The target is a CdiI immunity protein domain-containing protein from Xanthomonas.

Target sequence: METMITVKQAYVAMFEYWAGVYKRTGSGEIGSALSELSLLEDGSSADPAAIEDWLEIVEKVVRGDGDANMKFID

Starting nanobody, numbered sequentially along the chain: QVQLVESGGGLVQPGGSLRLSCAASGITSSVYSMGWYRQAPGKQRELVARSFDEDVIRYADSVKGRFTISRDNDKSTVYLQMNSLKPEDTAVYYCNIREFTLSGPRARNSWGQGTQVTVSS

In silico complex, binder last:
């Protein structure tokens, strides 16, 4: 099944996935990362590098360097 | 609204020490970080140190080993101990509170008025 989402929607989904982990574990390292990933009113990330790094990863995945299917060596 | 009161800046000789304090009030978010940023004339504001909780701390490379961030949760106060000060540390230092939500990744930065730190012979 394929669902199409925007790059921005994927960013929010990634954030909320880890926010759920933070709520369950109380991990300060995850909380700190969420602080940096959060979005300011103008849409930029609170750590300026965060959204730029995200976009590089998205570009890599779109080119086919990422593979969501599990593979095993025979 | 979040209100931030900074203190502790001043003029000091190279190699000297200063301790900055920032008392915060009016924090309404359940999750937030506290930190210090600085801005020299003609330069962009840069991170110096940030604390999410007592154990999760990040420093700029230029200050590691010389500066220590700490906090007093009972007083909602963050401190910056600055040792081995250098002329390149001269800047206005700003206290920061970053409030954010865990549902929809929205954040808001609150800033103090700044305190001048000058390191000169």
């Amino acid at each position: 099944m394929e669902t199409m989402i925007t790059v921005k929607q994927a960013y929010v989904a990634m954030f909320e996935y880890w926010a759920g982990v933070y709520k369950r574990t109380g991990s300060g390292e995850i909380g700190s990362a969420l602080s940096e990933l959060s979005l300011l009113e103008d849409g930029s990330s609170a750590d300026p590098a965060a959204i730029e790094d995200w976009l590089e990863i998205v570009e890599k995945v779109v080119r086919g360097d990422g593979d969501a299917n599990m593979k095993f060596i025979d | 609204q979040v209100q931030l009161v900074e203190s502790g800046g001043g003029l000091v000789q190279p190699g000297g020490s200063l301790r900055l304090s920032c008392a915060a009030s009016g924090i309404t978010s359940s999750v937030y970080s506290m930190g210090w940023y600085r801005q020299a004339p003609g330069k962009q504001r840069e991170l110096v140190a940030r604390s999410f909780d007592e154990d999760v701390i990040r420093y700029a490379d230029s200050v590691k080993g010389r500066f220590t961030i700490s906090r007093d949760n009972d007083k909602s106060t963050v401190y910056l101990q600055m040792n081995s000060l250098k002329p390149e540390d001269t800047a206005v230092y700003y206290c920061n509170i970053r409030e954010f939500t865990l549902s929809g990744p929205r954040a808001r930065n609150s800033w103090g008025q700044g305190t001048q730190v000058t390191v000169s012979s």

All structures and changes in binding described here come from computation, not measurement.

## Candidate 1

The takeaway for F100H is that predicted binding deteriorates sharply. In the starting design, CDR3 residue Phe100 rests against the target's Leu34, Ser35 and Ser38. With histidine, the binder cannot be placed reliably. The smaller, more polar ring may be a poor partner for the leucine side chain.

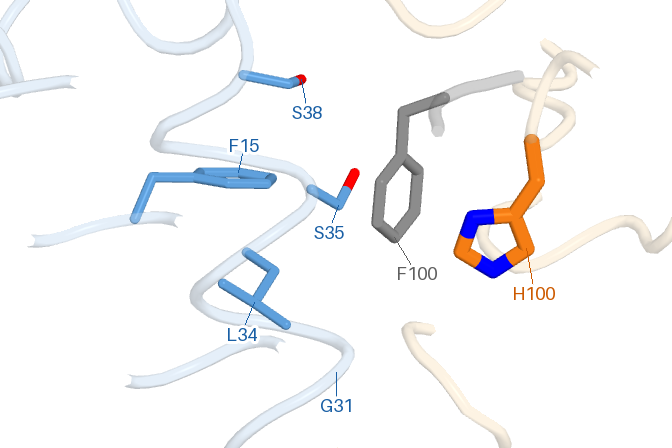
F100H overlaid on the earlier pose, with the old side chain gray, the new one orange, and target residues including Leu34, Ser35 and Ser38 blue. These views use one predicted model apiece and draw its polar contacts as dashes; the discussion ignores those that don't recur across predictions.

## Candidate 2

In terms of predicted binding, R50K makes the binder far inferior to the starting design. Arg50, in CDR2, lies against target Glu36 and forms a salt bridge with it, whereas the lysine variant has no dependable binding mode. Charge is conserved, so arginine's reach or its flat, hydrogen-bonding guanidinium group probably matters.

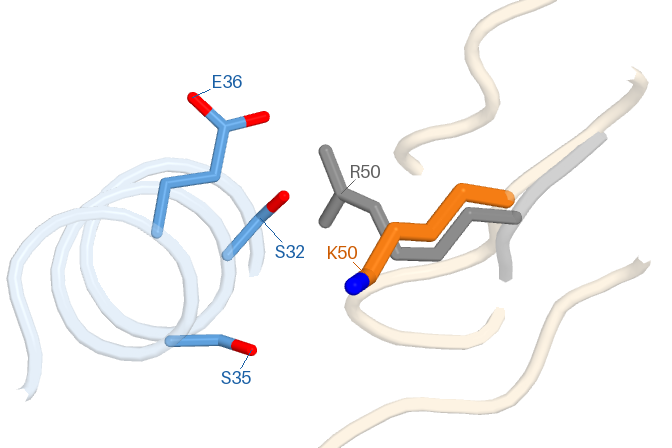
R50K overlaid on the earlier pose, near target Ser32, Ser35 and Glu36.

## Candidate 3

Given R58K, R98I and N109E, the variant is expected to surpass the starting design in binding. Lys58, in CDR2, preserves the salt bridges to target Glu36 and Asp47. In CDR3, Ile98 stays against target Ala46 but gives up arginine's hydrogen bond to its backbone, while Glu109 settles onto target Leu40, which asparagine only grazed.

Elsewhere, binder Ser33 and Gly104 lose hydrogen bonds to target Ser35 and Glu16, respectively, and Arg50 no longer lies closely against Glu36. Better nonpolar contact may outweigh these losses, although no single replacement can be credited. All three are carried forward.

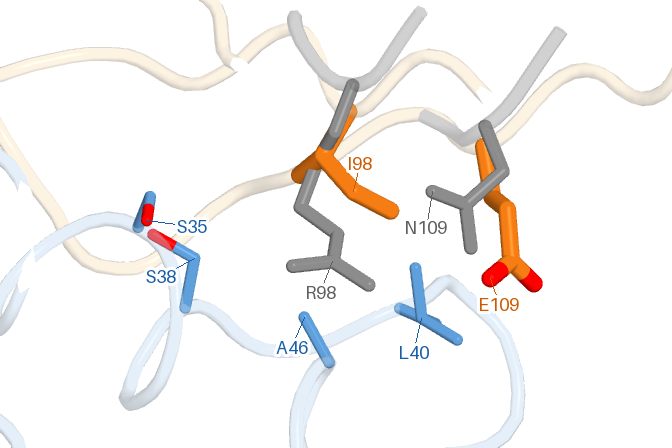
R98I and N109E with target Ser38, Leu40 and Ala46.

## Candidate 4

For this binder, L102Y is predicted to hinder binding severely. Leu102, in CDR3, nestles against Ala19, Tyr22 and Lys23 on a target helix. Tyrosine leaves the complex unresolved, suggesting that a long, rigid aromatic side chain does not fit where the branched leucine does.

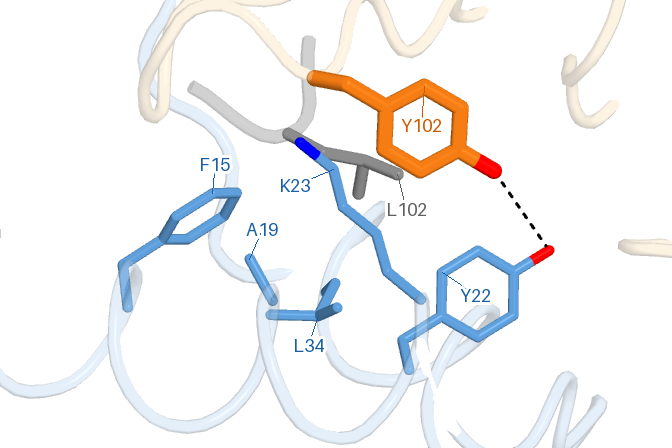
L102Y beside target Ala19, Tyr22 and Lys23.

## Candidate 5

The takeaway for V31Y is that predicted binding improves. Valine at this CDR1 position hardly reaches target Tyr22, but tyrosine makes close contact with it. The added aromatic surface plausibly accounts for the gain, which comes even though binder Lys58 loses its salt bridge to target Asp47. Tyr31 is retained.

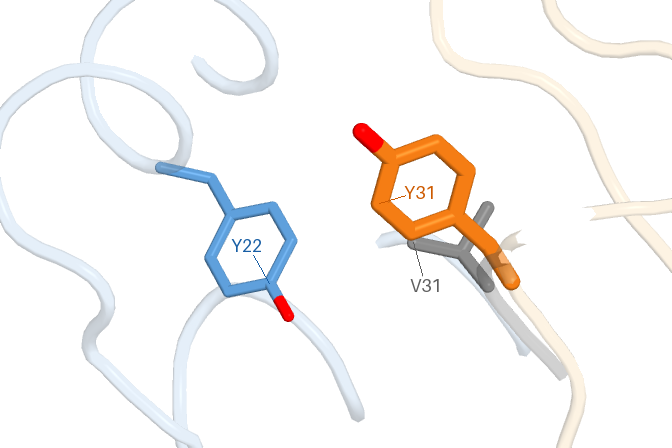
V31Y beside target Tyr22.

## Candidate 6

In terms of binding, P105M presumably makes the binder inferior to the best design so far. Pro105, in CDR3, sits against the target's Val12, Phe15 and Leu39, with a backbone-to-backbone hydrogen bond to Leu39. Methionine keeps all of this and also reaches target Tyr11, so the contacts do not explain the decline. Proline may help by restraining the loop.

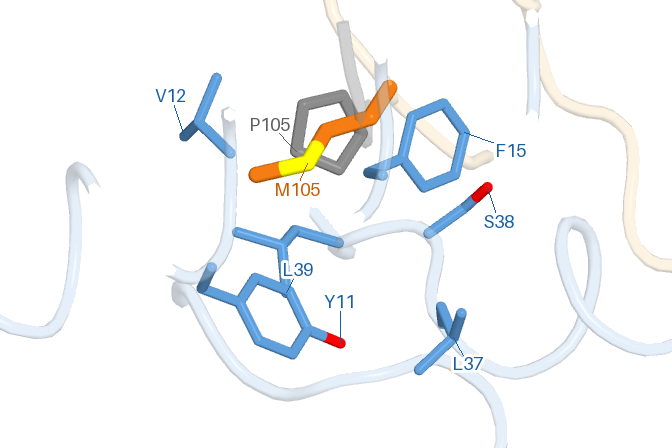
P105M among target Tyr11, Val12, Phe15 and Leu39.

## Candidate 7

Given Y31F, K58L and R106P, the variant is expected to bind far less well than the best design so far. No reliable arrangement emerges. Phenylalanine removes the hydroxyl from the ring contacting target Tyr22, and leucine cannot reproduce the Lys58 salt bridge to target Glu36. Arg106 only brushes target Ser38 and Leu39, but proline could distort the backbone between binder residues 105 and 107, which both bond to Leu39. These effects cannot be separated.

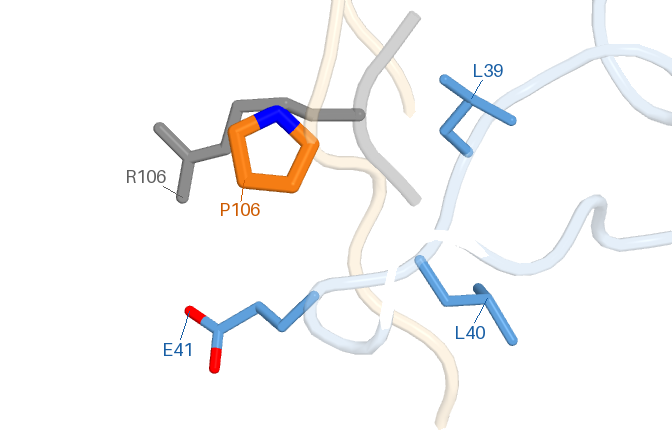
R106P near target Leu39, Leu40 and Glu41.

## Candidate 8

For this binder, combining L102P, G104L and P105N hinders predicted binding severely, leaving its position on the target uncertain. Leu102 and Pro105 supplied nonpolar contacts around target Tyr22 and Phe15, respectively, while Gly104 scarcely met target Phe15 and Glu16. Moving a proline and replacing a flexible glycine could reshape CDR3, in addition to removing those contacting side chains.

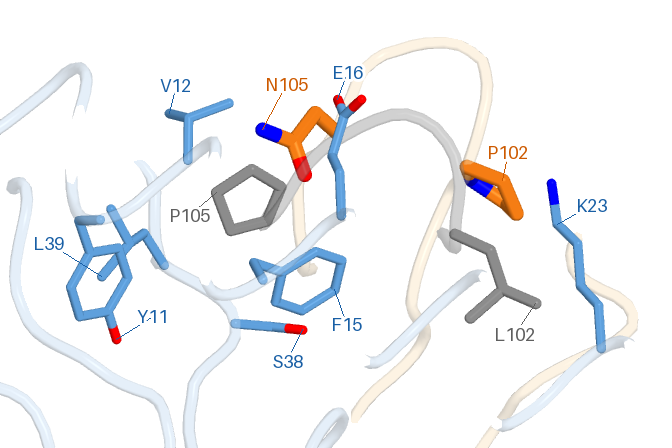
P105N and L102P overlaid on the earlier pose, near target Val12, Phe15, Lys23 and Leu39.

## Candidate 9

The takeaway for A107S is that computed binding deteriorates. Ala107, in CDR3, touches target Ser38 and makes a backbone hydrogen bond with target Leu39. Serine preserves both and adds hydrogen bonds to Ser38 and the backbone of target Leu39 and Leu40. However, binder Glu109 loses its contact with Leu40. The new bonds may not repay that loss and the cost of stripping water from a hydroxyl.

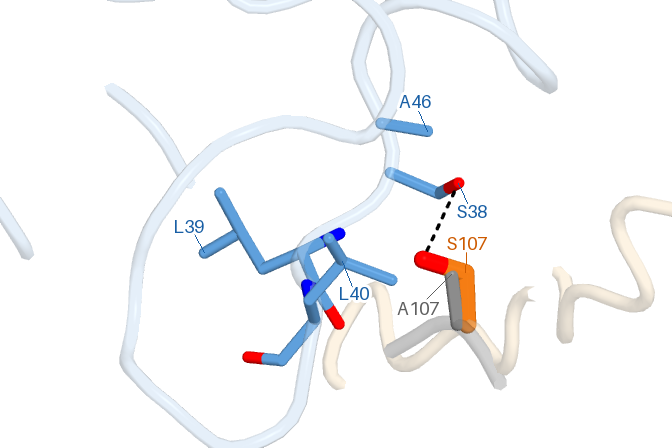
A107S with target Ser38, Leu39 and Leu40.

## Candidate 10

In terms of predicted binding, V56D makes the binder inferior to the best design so far. Val56, in CDR2, lies against target Gly28 and Glu29. Aspartate maintains these contacts and hydrogen-bonds to the Glu29 backbone, and binder Lys58 regains its salt bridge to target Asp47. The new carboxylate nevertheless sits close to the negative Glu29 side chain, and repulsion probably outweighs the gains.

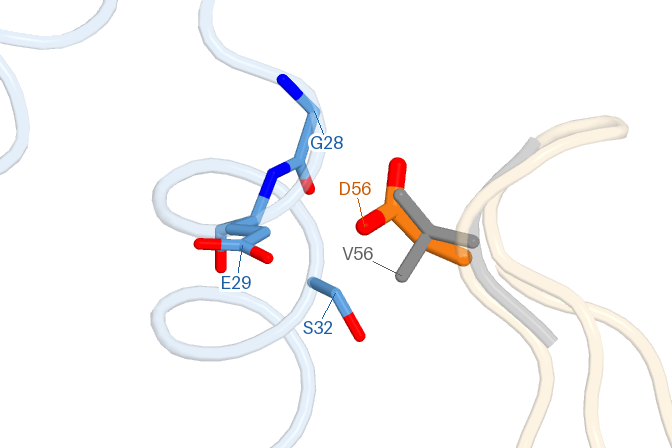
V56D beside target Gly28, Glu29 and Ser32.

## Candidate 11

Given F52M, L102R and E109D, the variant is expected to fall far short of the best design so far in binding. Its placement is unreliable. Phe52, in CDR2, covered the target's Tyr22, Gly28, Gly31 and Ser32, and methionine lacks its flat face. Arg102 brings positive charge to a site bordered by target Lys23, while Asp109 shortens the side chain that reached target Leu40. Any of these could contribute.

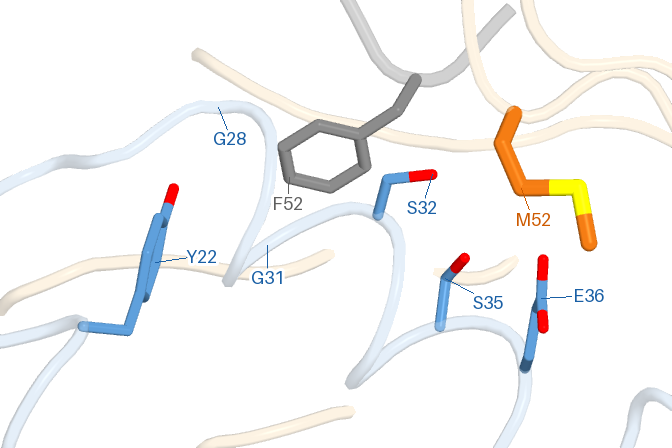
F52M near target Tyr22, Gly28, Gly31 and Ser32.

## Candidate 12

For this binder, F52L is predicted to hinder binding greatly. Leucine keeps contact with target Gly31 but loses Tyr22, Gly28 and Ser32. The disruption spreads, as binder Val56, Phe100 and Glu109 separate from target Glu29, Leu34 and Leu40, respectively. Glycines leave a shallow surface on a helix, and a broad ring lying there may seat the whole binder.

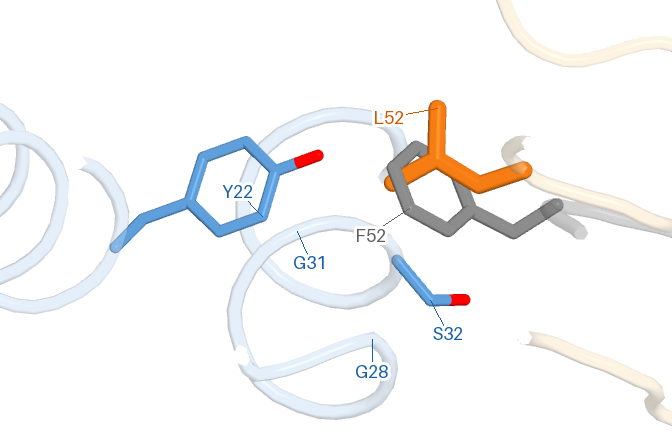
F52L with target Tyr22, Gly28, Gly31 and Ser32.

## Candidate 13

The takeaway for F100V is that modelled binding deteriorates sharply. Phe100 contacts target Leu34 and Ser35 in the best design so far, and the valine variant yields no trustworthy complex. Valine is nonpolar but much shorter. Together with the histidine result, this suggests that the site needs both size and hydrophobicity.

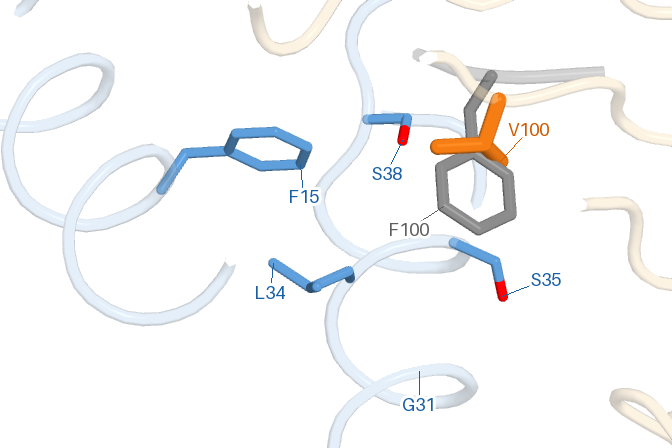
F100V near target Phe15, Leu34 and Ser35.

## Candidate 14

In terms of predicted binding, Y31G, F52V and L102K together make the binder far inferior to the best design so far. All three original side chains contacted target Tyr22, and without them no convincing arrangement is found. Lys102 may also be repelled by target Lys23. Their separate shares are unknown, although shrinking Phe52 was already costly on its own.

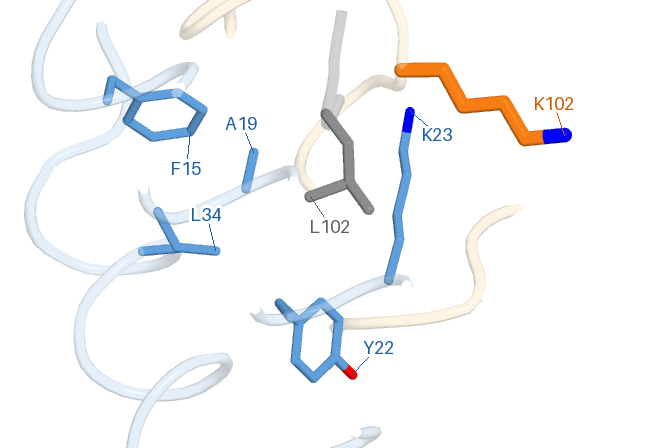
L102K near target Ala19, Tyr22 and Lys23.

## Candidate 15

Given V56T, S103D and G104N, the variant is expected to surpass the best design so far in binding. Threonine resembles valine in shape and keeps the contacts with target Gly28 and Glu29 without adding charge. In CDR3, Asp103 remains at the fringe of target Glu16 and now also skims Lys23, while Asn104, like glycine, only grazes target Phe15 and Glu16. Weak attraction to Lys23 is possible, but the contacts offer no clear explanation. All three replacements are kept.

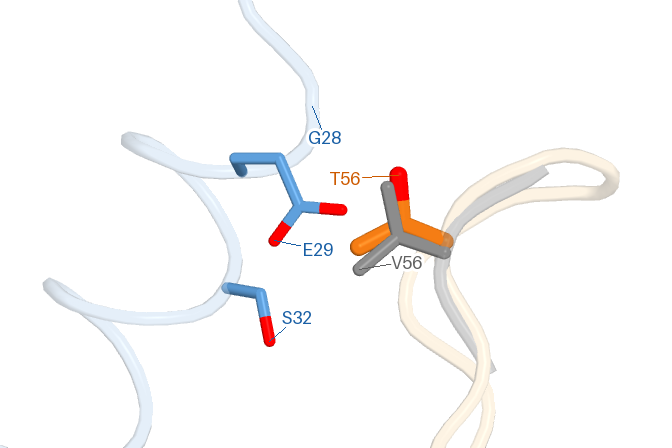
V56T beside target Gly28, Glu29 and Ser32.

## Candidate 16

For this binder, the set S33Y, T56R and N104K hinders predicted binding severely, and the complex is poorly defined. Ser33, in CDR1, lay just within reach of target Ser35, Thr56 rested on target Gly28 and Glu29, and Asn104 skirted target Phe15 and Glu16. The new positive charges might seem suited to those glutamates, but every replacement is larger, so crowding is a possible cause.

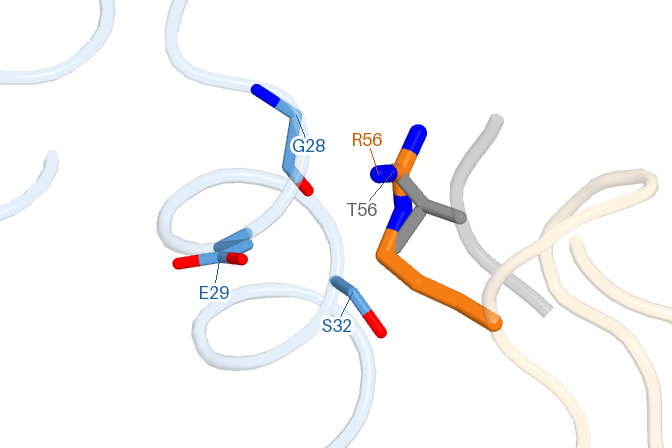
T56R near target Gly28, Glu29 and Ser32.

## Candidate 17

The takeaway for Y31N, D53N and L102D is that predicted binding deteriorates sharply, with no credible placement of the binder. Small polar side chains replace Tyr31 and Leu102, which both lay against target Tyr22. Asp53, in CDR2, had only marginal contact with target Gly28. Loss of nonpolar surface is a plausible cause, and any attraction between Asp102 and target Lys23 appears insufficient to compensate.

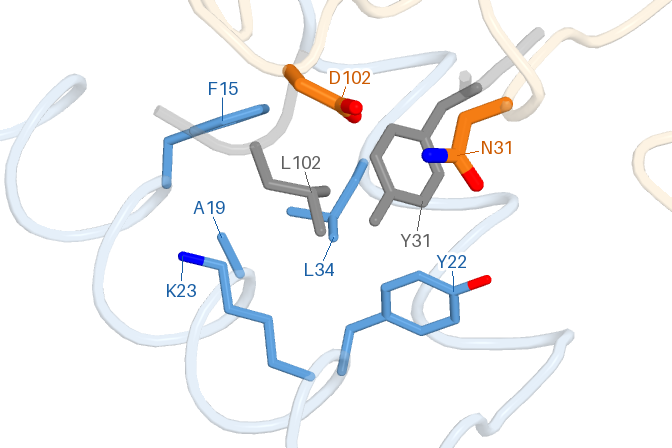
L102D and Y31N overlaid on the earlier pose, near target Ala19, Tyr22 and Lys23.

## Candidate 18

In terms of binding, T56I, L102F and P105H presumably make the binder far inferior to the best design so far. The new contacts cannot be established. Isoleucine adds bulk beside target Gly28 and Glu29, phenylalanine puts a ring in leucine's place against target Ala19, Tyr22 and Lys23, and histidine brings polarity to target Val12, Phe15 and Leu39. The result agrees with the single replacements at 102 and 105, but isolates no cause.

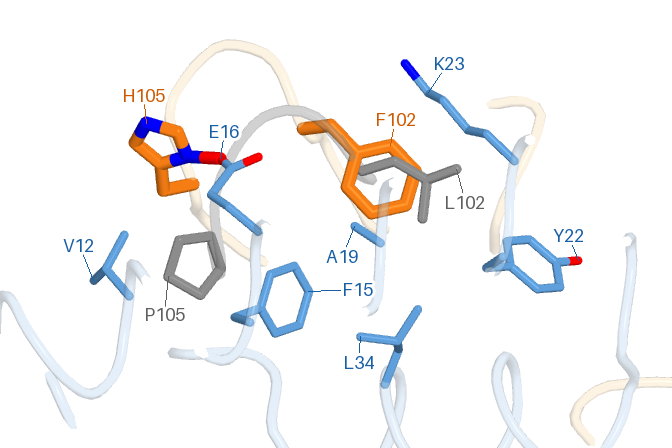
L102F and P105H near target Val12, Phe15, Ala19, Tyr22 and Lys23.

## What the predictions favor

Candidate 15 is the best design overall, carrying V31Y, V56T, R58K, R98I, S103D, G104N and N109E. It is predicted to bind far better than the starting nanobody, with moderate confidence in the modelled interface.

Final sequence: QVQLVESGGGLVQPGGSLRLSCAASGITSSYYSMGWYRQAPGKQRELVARSFDEDTIKYADSVKGRFTISRDNDKSTVYLQMNSLKPEDTAVYYCNIIEFTLDNPRARESWGQGTQVTVSS

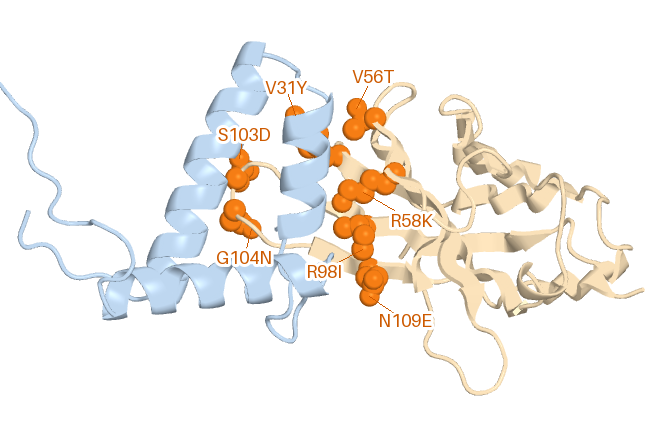
The final complex, with the target pale blue, the binder pale orange, and side chains that differ from the start as orange spheres.

The predictions favor closely fitted, largely nonpolar contacts. Binder Tyr31, Phe52 and Leu102 surround target Tyr22, with aromatic rings preferred at 31 and 52 and a branched aliphatic side chain at 102. Phe100 provides a large hydrophobic ring against target Leu34 and Ser35. Pro105 and the small Ala107 hold CDR3 against target Leu39 through backbone hydrogen bonds. Ile98 and Glu109 contact target Ala46 and Leu40, though their individual value is untested.

Near the target's acidic residues, the favored pattern is a compact, neutral side chain at 56, beside Glu29, and a positive one at 58, paired with Glu36. Arginine is preferred over lysine at 50 in the starting design, although it is not among the main final contacts.

The predictions argue against shrinking Phe52 or Phe100, placing a bulky ring at 102, replacing Pro105, or setting a negative charge beside target Glu29. Extra contacts or hydrogen bonds, as with Met105 and Ser107, do not by themselves improve predicted binding.